# Reshaping a nanobody against peptidase inhibitor I78

The target was peptidase inhibitor I78 from Erythrobacteraceae: MRIPILTSLALPLAACAGNAEPAETPADRMRQLTGGMCDADAVQNYLGRQANDEIGEEIVEKSGATILRWGPPYSNWTMDYRSNRVNVRYDAAMTITEITCG

The starting nanobody, numbered sequentially like the target: QVQLVESGGGLVQAGGSLRLSCAASGRTDDITAMGWFRQAPGKEREFVAAIGLLTGSTYYADSVKGRFTISRDNAKNTVYLQMNSLKPEDTAVYYCAASLALASIRSPDEVDYWGQGTQVTVSS

All structures and binding effects here came from computer prediction, and none from experiment.

## L100W and A103V

Our first candidate carried L100W and A103V in the nanobody's CDR3, and its predicted binding was far weaker. L100 had rested against target I67 and shared a backbone hydrogen bond with L68, while A103 had sat against target D53, its backbone bonded to E57. Larger side chains may have crowded this edge, but the model could no longer place the binder reliably.

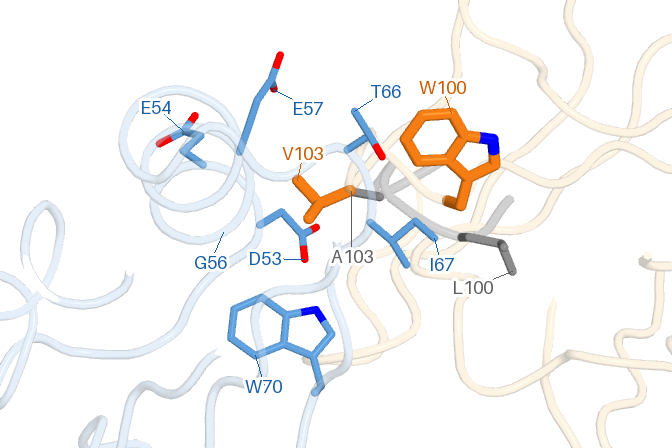
L100W and A103V near target D53, E57 and I67, with old side chains gray, new ones orange and target residues blue. Only one of the repeated predictions is pictured each time, with dashes for its possible hydrogen bonds; the text follows the consensus of the predictions, so the two can differ.

## D30F and L54V

D30F in CDR1, paired with L54V in CDR2, was predicted to impair binding severely. D30 had formed salt bridges with target R82 and R85, which phenylalanine cannot do. L54 had nestled against target N52, W70, Y90 and M94, a largely hydrophobic patch that the shorter valine might fill poorly. With the complex now uncertain, either loss could have been responsible.

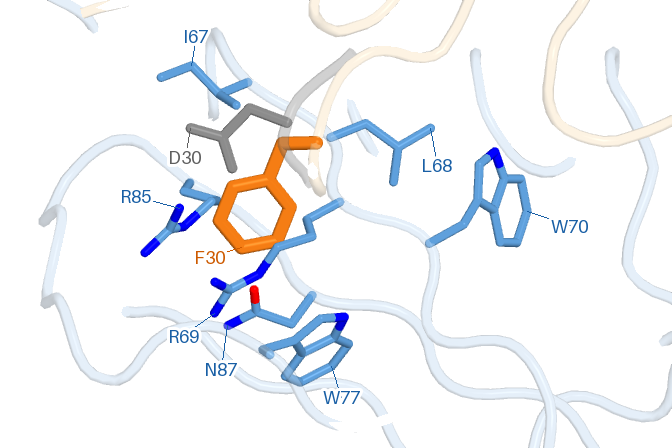
D30F, overlaid on the earlier pose, near target I67, R69 and R85.

## D30W and T55E

For D30W with T55E, the predicted effect was strongly negative, and no dependable complex emerged. Tryptophan removed the charge that had complemented the target's arginines. In CDR2, T55 had only grazed target D53, and a glutamate there might have been repelled by that acid.

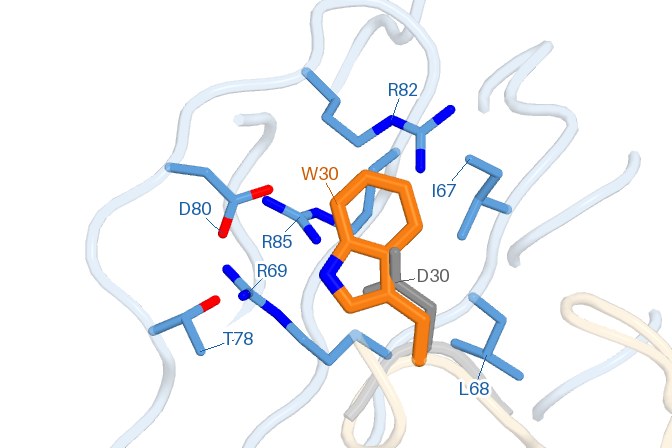
D30W, overlaid on the earlier pose, near target I67, R82 and R85.

## L54F and A101V

Next came L54F and A101V, with much weaker predicted binding. Phenylalanine was chemically a reasonable partner for target W70 and Y90. A101, in CDR3, had just brushed target V60, T66 and L68, where a branched side chain might have lacked room. The binder's position became unclear, so the contacts could not settle the cause.

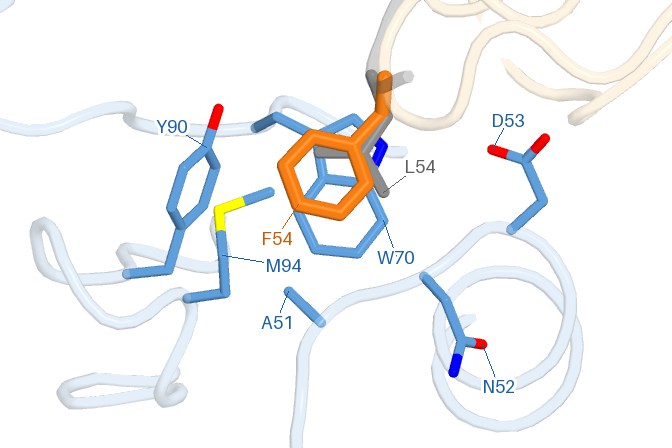
L54F beside target N52, W70, Y90 and M94.

## L100V and A103V

Combining L100V with A103V was predicted to impair binding heavily, again without a credible pose. Valine branches close to the backbone, and both positions had made backbone hydrogen bonds, to target L68 and E57 respectively. A103V had now appeared in two poor candidates, which made it a suspect, although it was never tested alone.

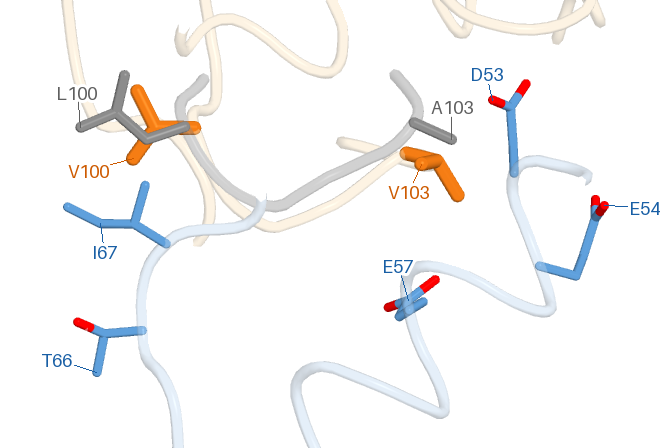
L100V and A103V near target D53, E57 and I67.

## D30E, L54P and L100A

With D30E, L54P and L100A together, predicted binding was weaker and the arrangement unresolved. Glutamate kept the charge facing target R82 and R85 but lengthened its reach. Proline constrained the CDR2 backbone beside target W70, and alanine offered little to cover target I67. Any of these could have contributed.

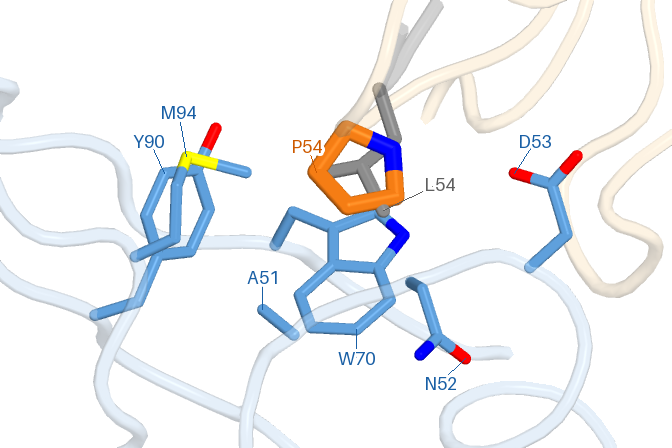
L54P beside target N52, W70, Y90 and M94.

## D29E and D30I

The CDR1 pair D29E and D30I had a large negative predicted effect. D29 had lain against target R69, and glutamate preserved its charge. Isoleucine might have suited target I67, which D30 had touched, but could not replace the salt bridges. That seemed the likelier problem, though there was no trustworthy structure to confirm it.

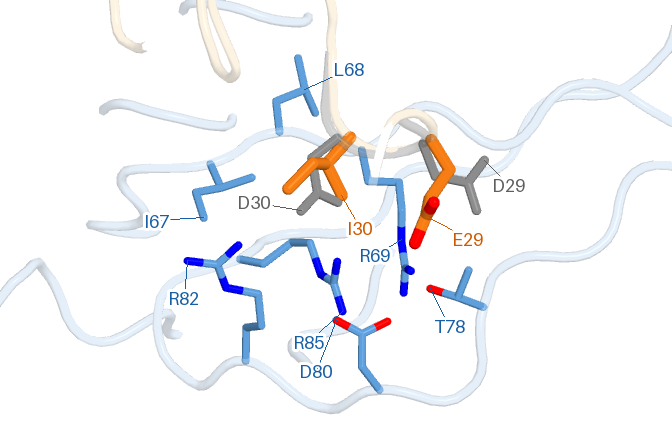
D29E and D30I, overlaid on the earlier pose, near target I67, R69, R82 and R85.

## D29F and L100Y

Predicted binding became far weaker with D29F and L100Y. One aromatic ring replaced the acid beside target R69, and another replaced the leucine on target I67. Losing a negative charge beside an arginine was a plausible cost, but the model found no convincing way to dock this candidate.

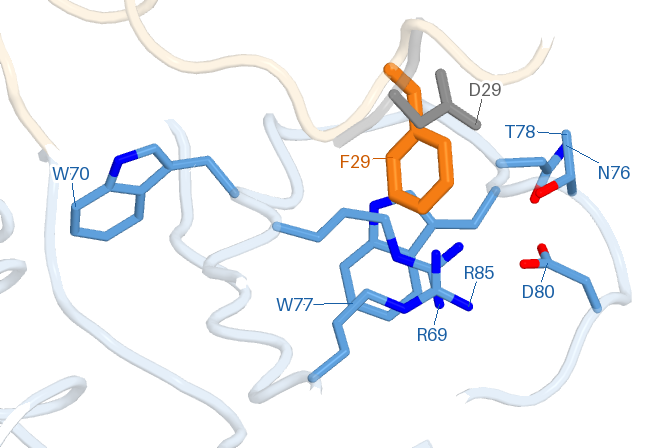
D29F, overlaid on the earlier pose, near target R69, W77 and T78.

## R27Y, D30R and L54F

The candidate with R27Y, D30R and L54F was predicted to impair binding greatly, and its pose was uncertain. Tyrosine could not keep the salt bridge from R27, in CDR1, to target D80. D30R put a positive charge where target R82 and R85 could repel it. Those changes obscured whatever F54 did near target W70.

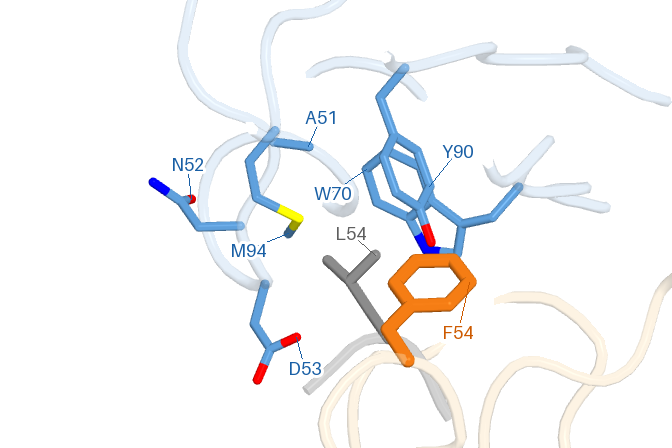
L54F, overlaid on the earlier pose, beside target W70, Y90 and M94.

## T32R, L54Y and A103P

For T32R, L54Y and A103P, the predicted effect was sharply negative. A long, charged arginine replaced the CDR1 threonine lying on target L68, and tyrosine brought a hydroxyl toward the W70 patch. Proline removed the backbone NH at 103, which had probably supplied the bond to target E57. Without a reliable complex, these remained possible explanations.

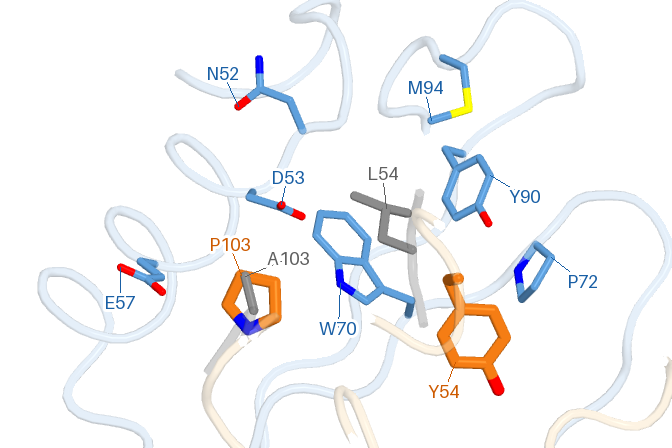
L54Y and A103P, overlaid on the earlier pose, near target D53, E57, W70 and Y90.

## D29K and T32Y

D29K together with T32Y gave much weaker predicted binding and no well-defined placement. Lysine reversed the charge next to target R69, while tyrosine needed far more space than threonine had occupied against target L68. Repulsion and crowding were both plausible.

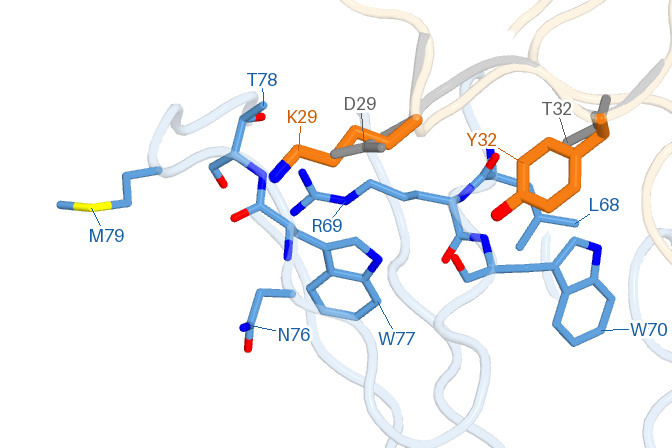
D29K and T32Y, overlaid on the earlier pose, near target L68, R69 and W77.

## D29E, D30S and L54I

Taken together, D29E, D30S and L54I were predicted to impair binding badly. The chemistry looked mild, yet serine gave up the charge facing target R82 and R85, and isoleucine presented a different shape to target W70 and Y90. The model lost confidence in the complex, leaving the cause open.

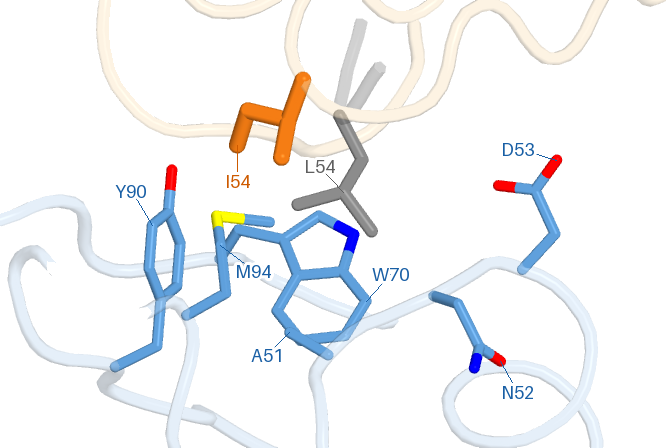
L54I beside target N52, W70, Y90 and M94.

## R27P, D29L and T32A

Changing CDR1 with R27P, D29L and T32A had a negative predicted effect. This removed the charges beside target D80 and R69 and trimmed the side chain on target L68. Proline may also have reshaped the loop, though the pose was too doubtful to tell. The starting design was still the current lead.

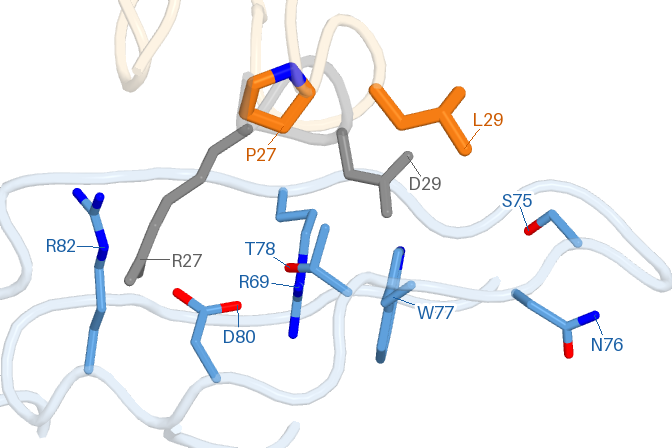
R27P and D29L near target R69, T78 and D80.

## Y59A and L100Y

With Y59A and L100Y, predicted binding was essentially unchanged. Y59, in CDR2, had only skimmed target D53, and alanine made no lasting contact. Y100 still leaned on target I67 but lacked the backbone bond to L68, while binder S57 gained a hydrogen bond to target D53, perhaps in compensation. Tyrosine could therefore be tolerated at 100, which cast suspicion back on its earlier partner, D29F. Neither substitution was kept.

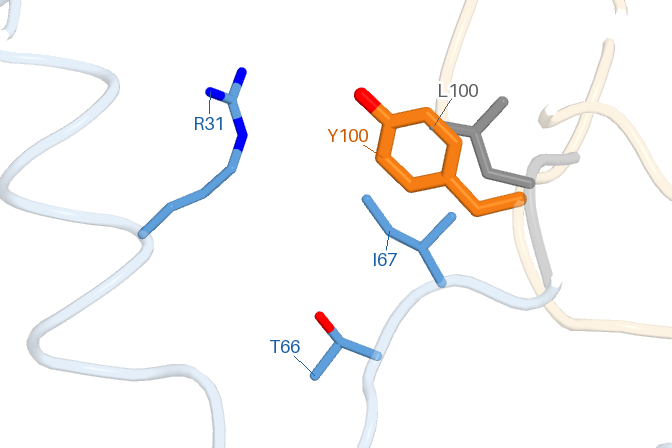
L100Y near target R31, T66 and I67.

## L53W, G56S and L100Q

L53W, G56S and L100Q together made predicted binding far stronger. Binder positions 53 and 56 had made no consistent contact before. Now the backbones of W53, L54, T55 and S56 all formed hydrogen bonds to target D53, and T55 settled against target N52. Q100 retained leucine's contact with target I67 and its backbone bond to L68, although R27 lost its salt bridge to target D80.

A loop that points its backbone NH groups at a carboxylate can cradle the charge, and this probably explained the gain, though no single substitution could be credited. This candidate became the current lead.

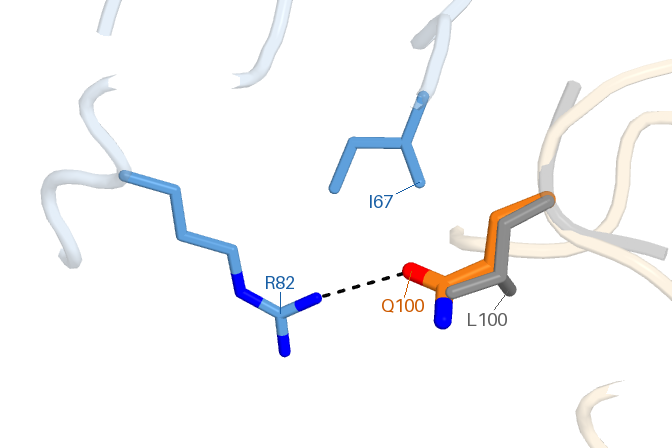
L100Q beside target I67 and R82.

## D29L and S57V

On that new background, D29L with S57V was predicted to impair binding severely. D29 had only lightly touched target R69, whereas S57, in CDR2, had hydrogen-bonded to target D53 and E54. Leucine removed a charge and valine a hydroxyl. No secure pose remained to show which mattered, and the current lead stayed.

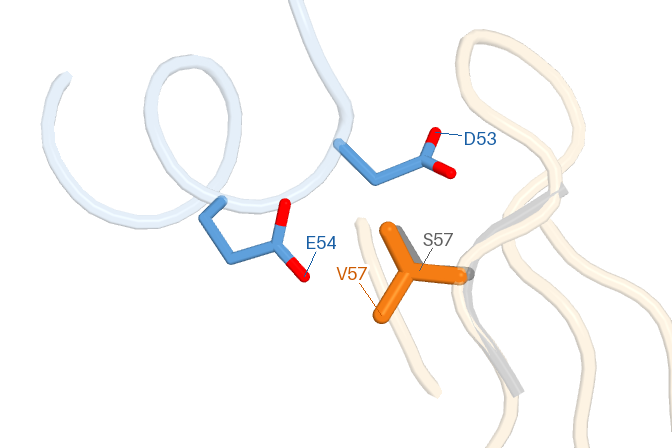
S57V, overlaid on the earlier pose, beside target D53 and E54.

## L54F and T55G

The predicted effect of L54F with T55G was strongly positive. F54 kept leucine's contacts with target A51, N52, W70, Y90 and M94, and also pressed against D53. G55 gave up threonine's contact with target N52 and some hydrogen bonding, but kept the backbone bond to target D53. Elsewhere, D29 gained a salt bridge to target R69 and R27 regained its own to D80, while S57 lost a bond to target D53.

L54F had appeared in two poor candidates, so context evidently mattered. Perhaps the remodelled loop, with a flexible glycine next door, let the ring settle. Both substitutions entered the current lead.

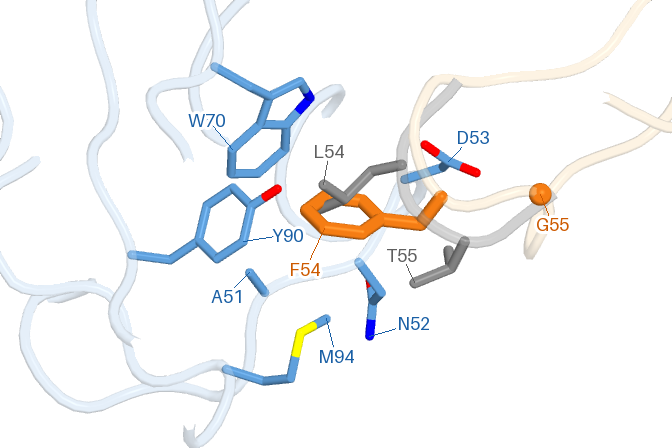
L54F and T55G near target N52, D53, W70, Y90 and M94.

## T32N and S57V

T32N with S57V was predicted to improve binding. N32 kept threonine's hydrogen bond to the backbone of target L68, though not its packing. V57 traded a hydrogen bond to target E54 for packing against it, and preserved the backbone bond to target D53. D29 gained contact with target W77 and T78, and A101 with I67, while R27 lost its salt bridge and D30 its contact with target R69.

Since valine was acceptable here, D29L looked the likelier culprit in the earlier pairing, although the background had also changed. This candidate became the current lead.

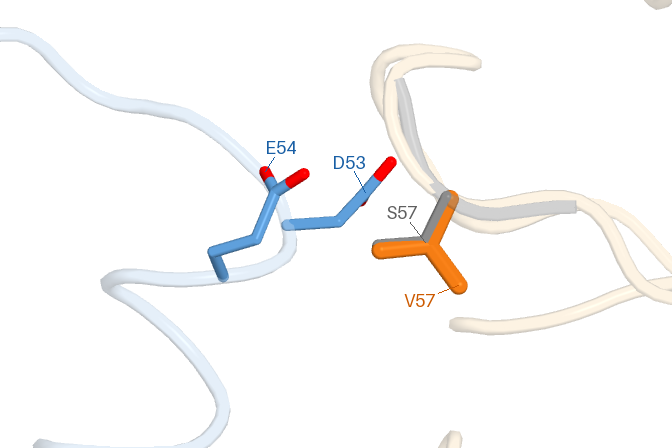
S57V beside target D53 and E54.

## A101Y and L102R

With A101Y and L102R in CDR3, predicted binding was far weaker. Y101 extended alanine's contact with target I67 to V60 and T66, but R102 hardly reached target E57, on which leucine had rested, and formed no salt bridge. R27 recovered target D80 while approaching the like charges of R82 and R85. Both R27 and D29 lost packing on target T78, and S56 lost a bond to target E54. The added bulk may have shifted the whole binder, and the pair was dropped.

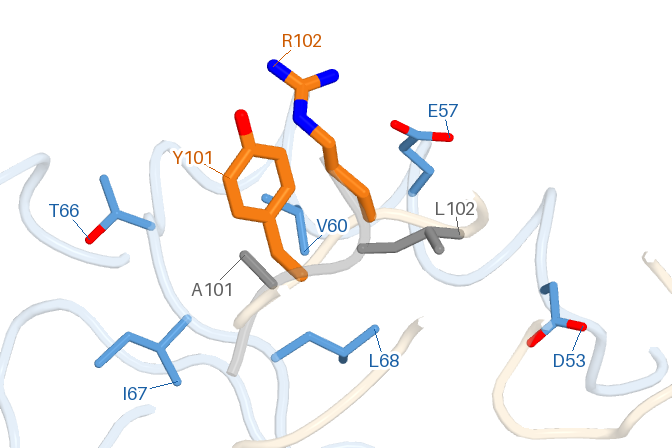
A101Y and L102R near target E57, V60, T66 and I67.

## What the target asked for

The best design overall carried T32N, L53W, L54F, T55G, G56S, S57V and L100Q. Its modelled interface was confident, and its predicted binding far stronger than at the start.

Its sequence was: QVQLVESGGGLVQAGGSLRLSCAASGRTDDINAMGWFRQAPGKEREFVAAIGWFGSVTYYADSVKGRFTISRDNAKNTVYLQMNSLKPEDTAVYYCAASQALASIRSPDEVDYWGQGTQVTVSS

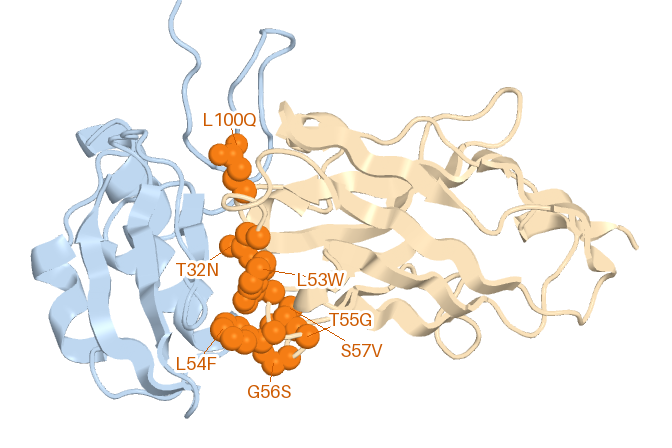
The final complex, with the target pale blue, the binder pale orange and side chains that differ from the start as orange spheres.

Above all, the predictions favored a CDR2 whose backbone, from 53 through 57, cradled target D53. Its side chains were aromatic at 53 and 54, with W53 on target W70 and P72 and F54 on W70, Y90 and M94. Glycine followed at 55, then a serine bonding to target D53 and E54, then a compact valine.

In CDR1, they favored aspartate at 29, paired with target R69, and a small polar residue at 32 to reach the backbone of target L68, with R27 resting on T78. In CDR3, glutamine at 100 covered target I67 and bonded to L68 and R82, supported by a small A101 and by L102 on target E57.

The predictions argued against removing the acid at 29, adding bulk at 32, enlarging 101 and 102 together, or replacing A103 with valine or proline. Every candidate that replaced D30 also fared worse, although it was not among the final contacts. Because substitutions always came in groups, these were preferences for combinations, and the safest guide was to preserve the backbone hydrogen bonds to target D53 and L68.